# Fitting a nanobody to a MarR family protein

How does a binder grip a surface where acidic side chains lie beside aromatic rings? Carboxylates give up their water reluctantly and need polar partners in exchange, while rings favor close nonpolar contact. That is the problem posed by our target, a MarR family protein from Eubacteriales, and our binder is a 112-residue nanobody. All structures and binding effects here, however plausible, are computed rather than measured.

Target sequence: MTKEYVSRKLHSLSNLIMRYFDNSPIKKSLDQVTGTNGWIIGYLADHDDRVIYQKDLEKEFGITRSTASKVVNRMEQKGLIRRECVAEDARLRKLTLTPEAWDIFHKMEVDHTNLERKLMKGFSEEETEKLRGYIDRMYENMMQ

Starting nanobody: EVQLVESGGGLVQAGGSLRLSCVASGISRLSNLMAWYRQPPGNERDWVATINLGKPYYADSVKGRFTVSRDNAKNTLYLQMNSLEPEDTATYYCWDNRNKIWGQGTLVTVSS

This is the structural model for those sequences.
């Protein structure tokens, strides 16, 4: 049997992971609330080491100020994000999650924990950490 | 290796109070985003409270009754639970968002 490309294996695995979420009642109900902009909730929560401003979205995601404003406005209208002024610079608006968005984030994390348990079944902690490192290296290669 | 150990659970009468602790080891200080969840018998885990960058957030069902706090010197997260109701009966879990880990849980039983 010919060896399959690593990239093809990763693509196939990604499809299986997406199918897992497609069958998740939790994920389906959360998507109805967040729509196409739900990614911002995970982003804000996962960058817990610093305050995130709207301008950070522009840089990190390569989107225009107009696009970033539209995403933030929609999530604010849904009651999921607040924009707050910063005393040091009135033009800066820090982004924070509301209690409703924290509830959504934490439900997503439970679902991801269940997936992770299934995905890594039979792997040691050492194997898992090595795998994370390999994936990080692949990611860096593609970002150049 | 980061580990979270919850304690302080037990049997308490309705209207009573209980303070849960979560001690983190394997790190020099607590992550900025820490949370409490609970899992009632036969149900899914539900979010209870989060502390992020010093700011607390609460689920509607516990707001005004529960207080999350942290002691960085002891690497400990707390959940003060007041005015407990039978509906608060659950196994309570600590969550470290940076490391994506749960504690082992501590059981709280609220009797009527």
């Amino acid at each position: 049997m010919t060896k399959e490309y690593v990239s093809r294996k990763l693509h196939s695995l990604s499809n299986l992971i997406m199918r897992y979420f497609d069958n998740s009642p939790i994920k389906k109900s959360l998507d109805q609330v967040t729509g196409t902009n739900g990614w911002i909730i995970g982003y804000l929560a996962d960058h817990d080491d610093r305050v995130i401003y709207q301008k950070d979205l522009e840089k990190e995601f390569g989107i225009t100020r107009s696009t970033a404003s539209k995403v933030v406005n929609r999530m604010e209208q849904k009651g999921l994000i607040r924009r707050e002024c910063v005393a040091e610079d009135a033009r800066l608006r820090k982004l924070t999650l509301t209690p409703e968005a924290w509830d959504i984030f934490h439900k997503m994390e439970v679902d991801h924990t269940n997936l992770e348990r299934k995905l890594m079944k039979g792997f040691s902690e050492e194997e898992t950490e090595k795998l994370r490192g390999y994936i990080d290296r692949m990611y860096e290669n593609m970002m150049q | 290796e980061v580990q979270l150990v919850e304690s302080g659970g037990g049997l308490v009468q309705a209207g009573g109070s209980l303070r849960l602790s979560c001690v983190a080891s394997g790190i020099s200080r607590l992550s900025n985003l820490m949370a409490w969840y609970r899992q009632p018998p036969g149900n899914e885990r539900d979010w209870v409270a989060t502390i992020n960058l010093g700011k607390p957030y609460y689920a509607d069902s516990v707001k005004g009754r529960f207080t999350v706090s942290r002691d960085n010197a002891k690497n400990t997260l707390y959940l003060q639970m007041n005015s407990l109701e039978p509906e608060d009966t659950a196994t309570y879990y600590c969550w470290d968002n940076r490391n994506k880990i749960w504690g082992q849980g501590t059981l709280v039983t609220v009797s009527s």

Numbering runs sequentially along each chain and follows no antibody scheme. At the start, the binder's framework residues Y37 and W47 meet target H106, its CDR2 loop rests on target W102, and CDR1 and CDR3 reach the target's acidic groups. Every mutation is in the binder, and each variant is built on the best design so far.

## 1. Y57S/N97S

In CDR2, Y57 rests against target W102, while N97 in CDR3 hydrogen-bonds to the backbone of target A45. With serine at both positions, is the binder predicted to bind more tightly?

No, predicted binding is far weaker, and no reliable pose emerges. Serine may be too small to replace the ring or match asparagine's reach. We keep the starting design.

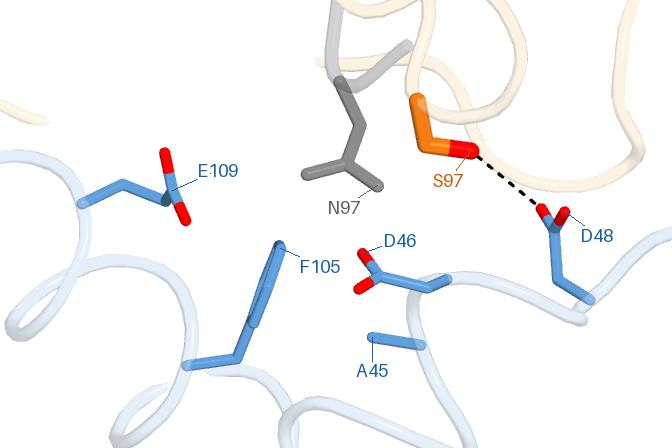
N97S near target A45, D46 and D48, with the old side chain gray, the new one orange and target residues blue. Only one of the repeated predictions is pictured each time, with dashes for its possible hydrogen bonds; some don't hold up in repeat predictions, and the text doesn't count them.

## 2. N52S/N99Y

N52 in CDR2 touches target W102, and N99 in CDR3 has no lasting contact. In which direction does N52S/N99Y push predicted binding?

Upward, and both mutations are carried forward. S52 still touches target W102, Y99 finds no steady partner, and binder N97 loses its bond to target A45. The contacts do not explain the gain.

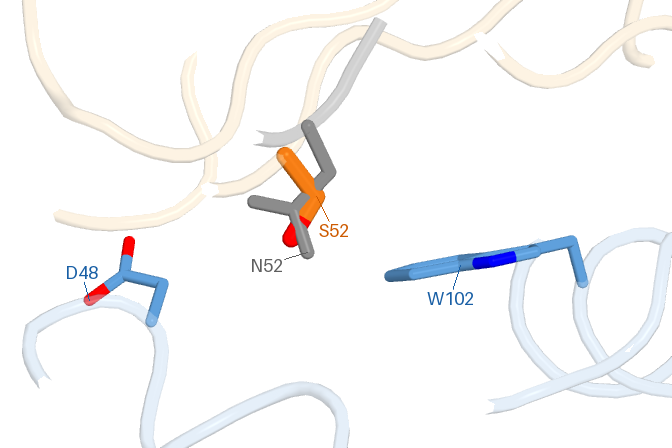
N52S beside target D48 and W102.

## 3. N97K/K100M

N97 now only grazes target A45, D46, D48 and F105. Nearby in CDR3, K100 forms salt bridges with target D46 and E109. Is N97K/K100M expected to strengthen or weaken the complex?

It weakens the modelled complex greatly. K97 pairs with target D46 and lies against F105, but M100 hardly reaches E109. In this pose, methionine seems to surrender a charge pairing for little return.

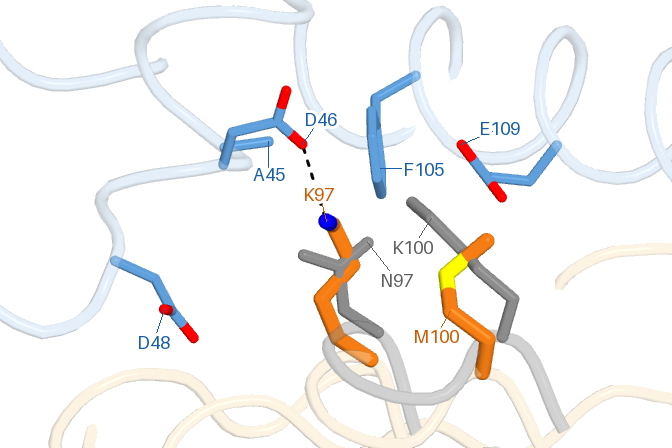
N97K/K100M among target D46, F105 and E109.

## 4. L30I/N97K/K100M

Again we replace the loosely placed N97 and the salt-bridging K100, and we also change L30, a CDR1 residue with no steady target contact. Would you expect this to destabilise the complex?

Yes, it is predicted to be much less stable. K97 and M100 behave as before, and I30 remains uninvolved. Rearranging the branches of this hydrophobic side chain apparently offers no rescue.

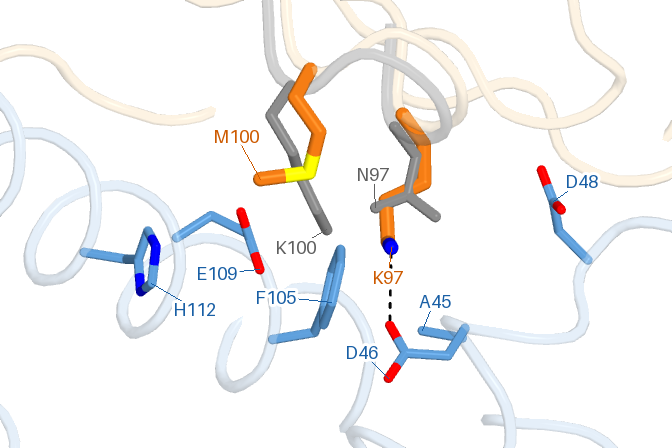
N97K/K100M near target D46, F105, E109 and H112.

## 5. Y58I/N97K

Y58 in CDR2 just brushes target P99, and N97 has only its glancing contacts. If Y58I/N97K were the only difference from the best design so far, would predicted binding remain the same?

Yes, roughly, and the variant is set aside. I58 still brushes target P99. K97 gains a salt bridge to target D46 as K100 loses its own, so the lysines may simply be trading a partner.

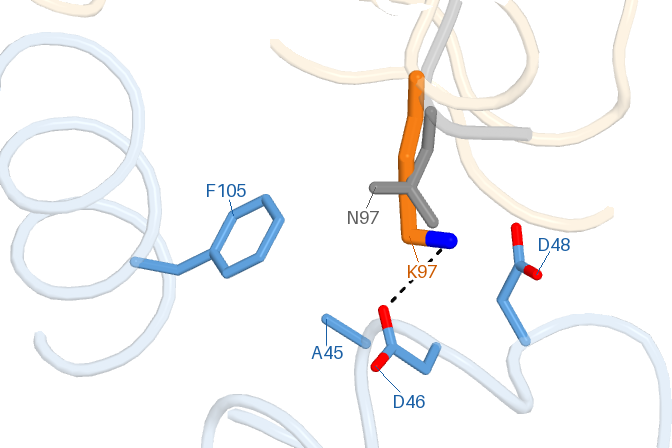
N97K beside target D46 and F105.

## 6. N32S/L53Y/Y58F

N32 in CDR1 touches target D48, L53 in CDR2 lies against target D48 and D49, and Y58 skims target P99. Is predicted binding preserved, improved or reduced after N32S/L53Y/Y58F?

Reduced. None of the new side chains keeps a steady contact. A looser hold on the target's acidic loop is a plausible cause, though we cannot divide the blame.

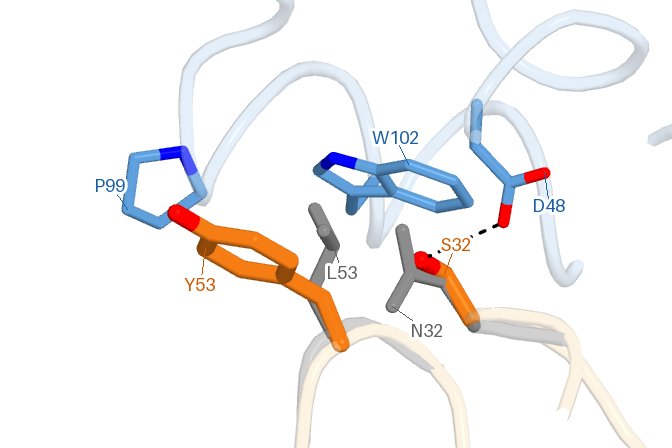
N32S and L53Y with target D48, P99 and W102, the old binder overlaid on the new pose.

## 7. Y58I/K100M

This variant alters Y58, at the edge of target P99, and K100, the partner of target D46 and E109. Should it bind more tightly than the best design so far?

No, computed binding is much weaker, with no dependable pose. Y58I was tolerated alongside N97K, so suspicion falls on K100M, which here leaves neither position 97 nor 100 with a positive charge.

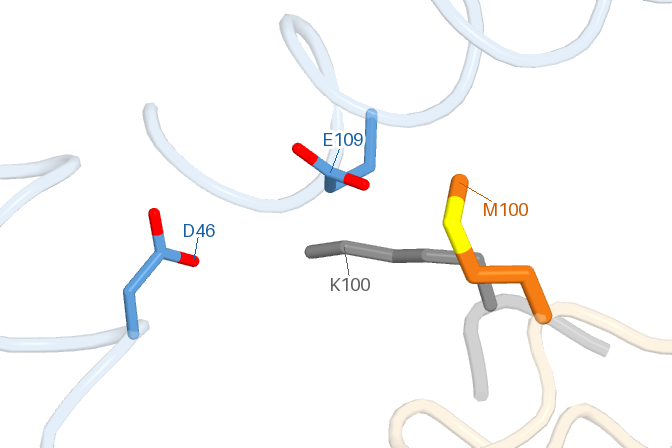
K100M near target D46 and E109.

## 8. T50F/L53R/Y57K

All three positions are in CDR2. T50 hydrogen-bonds to target H106 and, like Y57, touches target W102, while L53 meets the acidic loop. Which way does T50F/L53R/Y57K move predicted binding?

Downward. R53 hydrogen-bonds to the target backbone at D48 and R50, but F50 touches target W102 and H106 without a hydrogen bond, and K57 scarcely reaches W102. Losing the hydroxyl and the tyrosine ring may outweigh the new bonds.

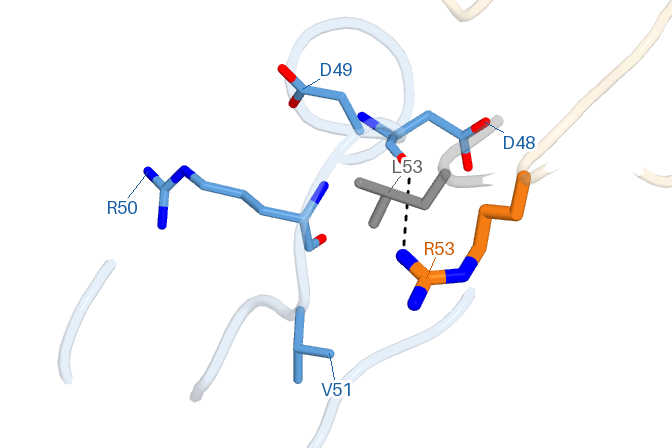
L53R beside target D48, D49 and R50.

## 9. R29F/N97K/K100M

R29 in CDR1 has no steady target contact, N97 barely engages, and K100 bridges target D46 and E109. Does R29F/N97K/K100M strengthen or weaken the modelled complex?

It strengthens the predicted complex, and all three mutations are carried forward. The pose shifts. K97 now bridges target D46 and E109, while M100 settles against target H112, T113 and E116, whose ring and carbon atoms suit a flexible nonpolar chain. Binder S52 and K55 gain hydrogen bonds to target D48.

Only R29F separates this from variant 3, so it makes the difference in this background. Yet F29 has no steady target contact. It may act indirectly, perhaps through the shape of CDR1.

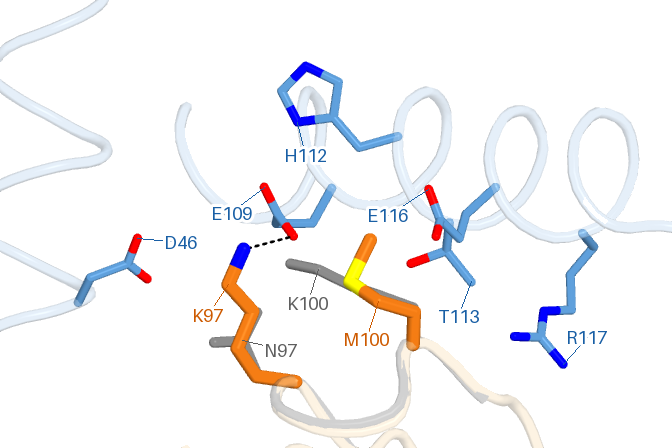
N97K/K100M with target D46, E109, H112, T113 and E116, the old binder overlaid on the new pose.

## 10. L53P/K55L/K97Y

In the best design so far, L53 touches target D49, K55 holds target D48 by a salt bridge and a bond to its backbone, and K97 pairs with target D46 and E109. Would you expect L53P/K55L/K97Y to destabilise the complex?

Yes, severely in the prediction, which yields no trustworthy pose. Removing both lysines probably leaves the acids without partners, and proline may also distort CDR2.

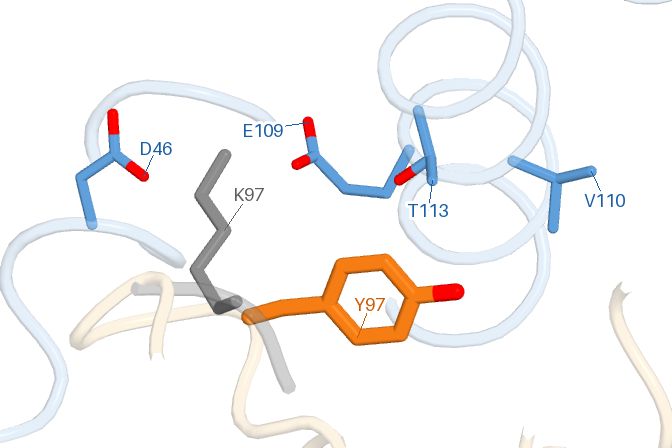
K97Y near target D46 and E109.

## 11. S52A/Y99L

S52 hydrogen-bonds to target D48, whereas Y99 has no regular partner. With only S52A/Y99L changed, would predicted binding stay the same?

No, it would fall sharply. A52 touches target W102 instead, and binder K55 and Y57 also lose their bonds to target D48. The serine hydroxyl may organise this network, although L99, still without steady contact, could contribute indirectly.

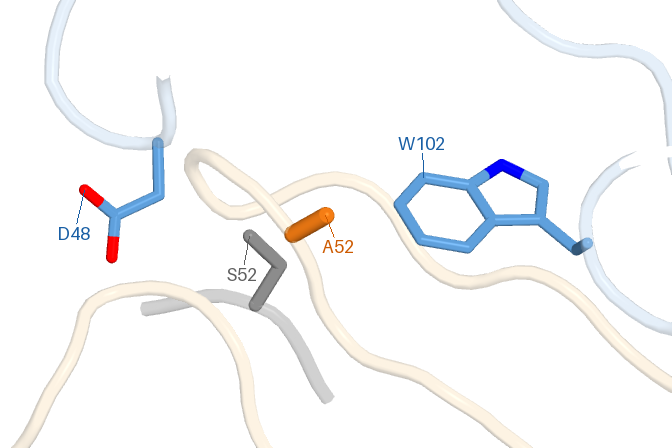
S52A with target D48 and W102.

## 12. A35P/I101A

A35, at the end of CDR1, grazes target H106, and I101 in CDR3 grazes target T113 and R117. Does A35P/I101A preserve, improve or reduce predicted binding?

It reduces it greatly, and no credible pose is found. Such faint contacts hardly explain that. Proline lacks a backbone NH and may disrupt the nanobody's own strand.

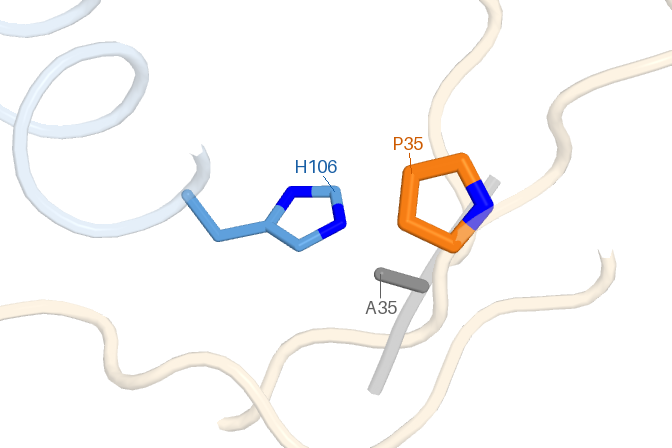
A35P near target H106.

## 13. A35L/T50I

Both positions face target H106, A35 lightly and T50 through a hydrogen bond. Is A35L/T50I predicted to bind more tightly than the best design so far?

No, it is predicted to bind far more weakly, and its placement is uncertain. Isoleucine cannot make threonine's hydrogen bond, and the added bulk may crowd the histidine.

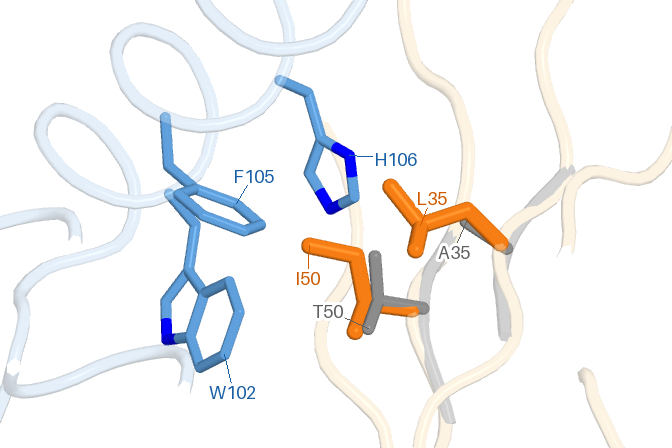
A35L/T50I near target W102, F105 and H106, the variant overlaid on the earlier design's pose.

## 14. K55H/M100Y/I101Q

K55 grips target D48, M100 lies along target H112, T113 and E116, and I101 sits at the margin. Where does K55H/M100Y/I101Q send predicted binding?

Steeply downward. The pose moves, H55 and Q101 have no steady contacts, and Y100 only brushes target D46 and E109. Histidine, shorter and mostly neutral, is probably a poor substitute for lysine, and tyrosine may not fit where methionine lay.

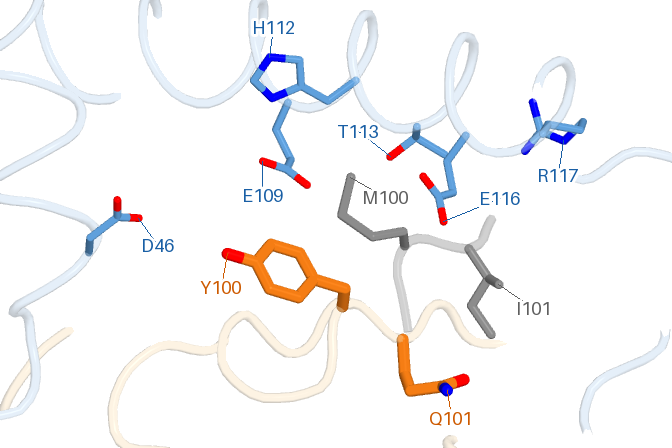
M100Y/I101Q with target D46, E109, H112, T113 and E116.

## 15. L33I/K55H/Y57F

L33 in CDR1 nestles against target W102 and F105. K55 and Y57 both bond to target D48, with Y57 also touching target W102. Should L33I/K55H/Y57F strengthen or weaken the complex?

It weakens the computed complex greatly, leaving no convincing pose. These modest-looking swaps take a charge and a hydroxyl away from target D48, a likely cost, and isoleucine may fit the rings less well.

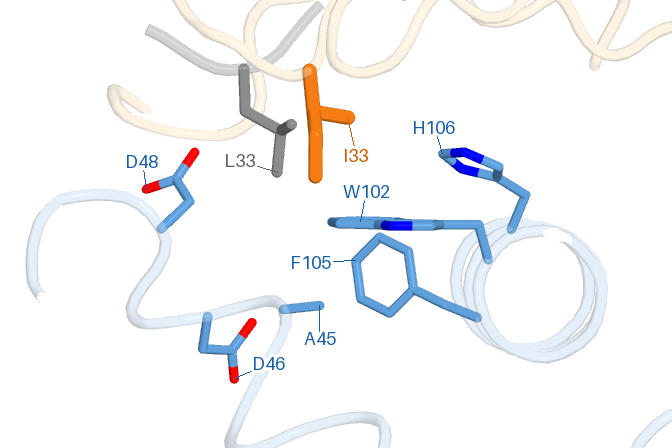
L33I near target W102, F105 and H106.

## 16. S52N/K97N/M100K

S52 bonds to target D48, K97 bridges target D46 and E109, and M100 rests on the helix around target T113. Would you expect restoring the starting residues here to destabilise the complex?

Yes, predicted stability drops a long way. The pose shifts: K100 reclaims target D46 and E109, N97 barely engages, and N52 returns to target W102. F29 and Y99 are still present, so they evidently do not suffice on their own.

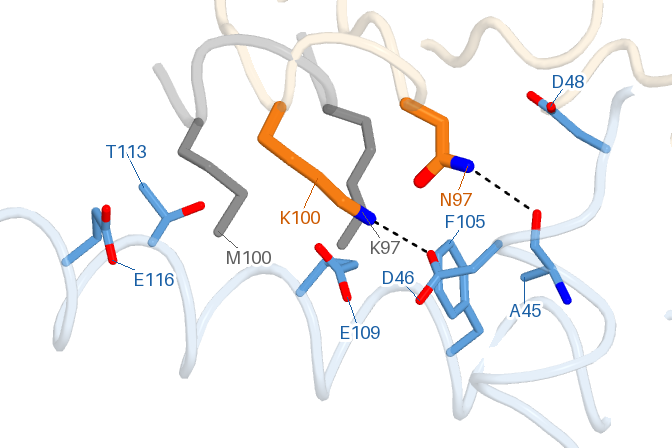
K97N/M100K among target D46, F105, E109 and T113.

## 17. S52R/Y57V

S52 and Y57 each hydrogen-bond to target D48, and Y57 also leans on target W102. If only S52R/Y57V changed, would predicted binding hold steady?

No, it would decrease. V57 keeps contact with target W102, but R52 touches target D48 without a salt bridge, and binder K55 loses its bonds there. Placement seems to matter more than extra positive charge.

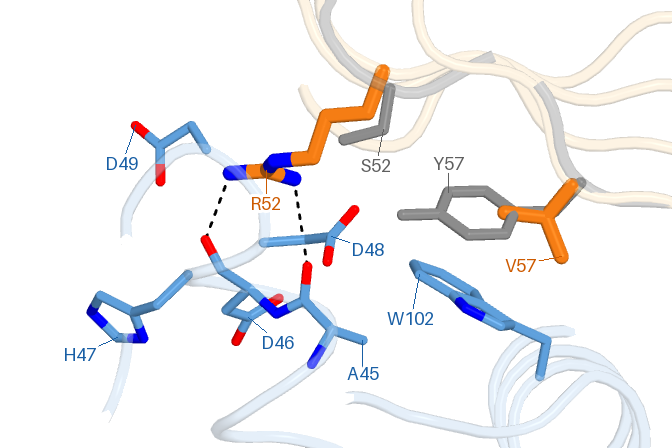
S52R/Y57V beside target D48 and W102.

## 18. L33F/T50I/S52T

L33 touches target W102 and F105, while T50 and S52 hydrogen-bond to target H106 and D48 respectively. Is predicted binding preserved, improved or reduced by L33F/T50I/S52T?

Greatly reduced, with no reliable pose. Each replacement adds bulk, and position 50 again loses its hydroxyl. Crowding is plausible, but no single mutation can be blamed.

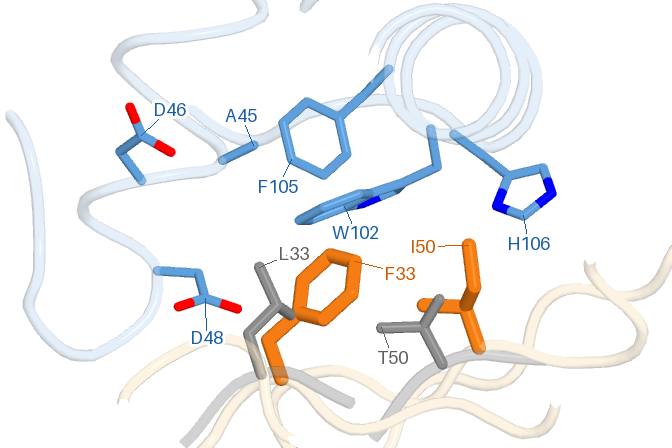
L33F/T50I near target W102, F105 and H106.

## What this target wants from a binder

The best design overall is variant 9, which differs from the start by R29F/N52S/N97K/N99Y/K100M. It is predicted to bind far better than the start, with moderate confidence in the modelled interface.

Final sequence: EVQLVESGGGLVQAGGSLRLSCVASGISFLSNLMAWYRQPPGNERDWVATISLGKPYYADSVKGRFTVSRDNAKNTLYLQMNSLEPEDTATYYCWDKRYMIWGQGTLVTVSS

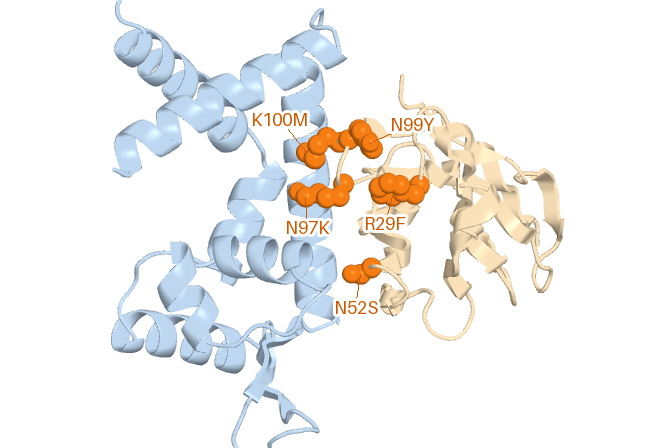
The whole final complex, target pale blue and binder pale orange, with side chains that differ from the start as orange spheres.

The predictions favor well-placed polar partners for the target's acids. Target D48 takes hydroxyls from binder S52 and Y57 and a charge from K55, while target D46 and E109 share binder K97. Flexible, nonpolar M100 suits the target helix at H112, T113 and E116, but it was favored only together with K97 and F29.

The target's rings are met by hydrophobic binder residues: L33 against W102 and F105, Y57 against W102, and W95 against F105 and H106. Target H106 also hydrogen-bonds with binder Y37, W47 and T50, and the binder's own W102 covers target V110 and T113. Binder Y37, W47, W95 and W102 were never mutated, so their importance is inferred from contacts alone.

The predictions disfavor stripping the lysines or hydroxyls that face the acids, adding bulk at binder positions 35 and 50, and placing proline at 35 or 53. Because mutations came in groups, these cautions apply most firmly to the combinations tried.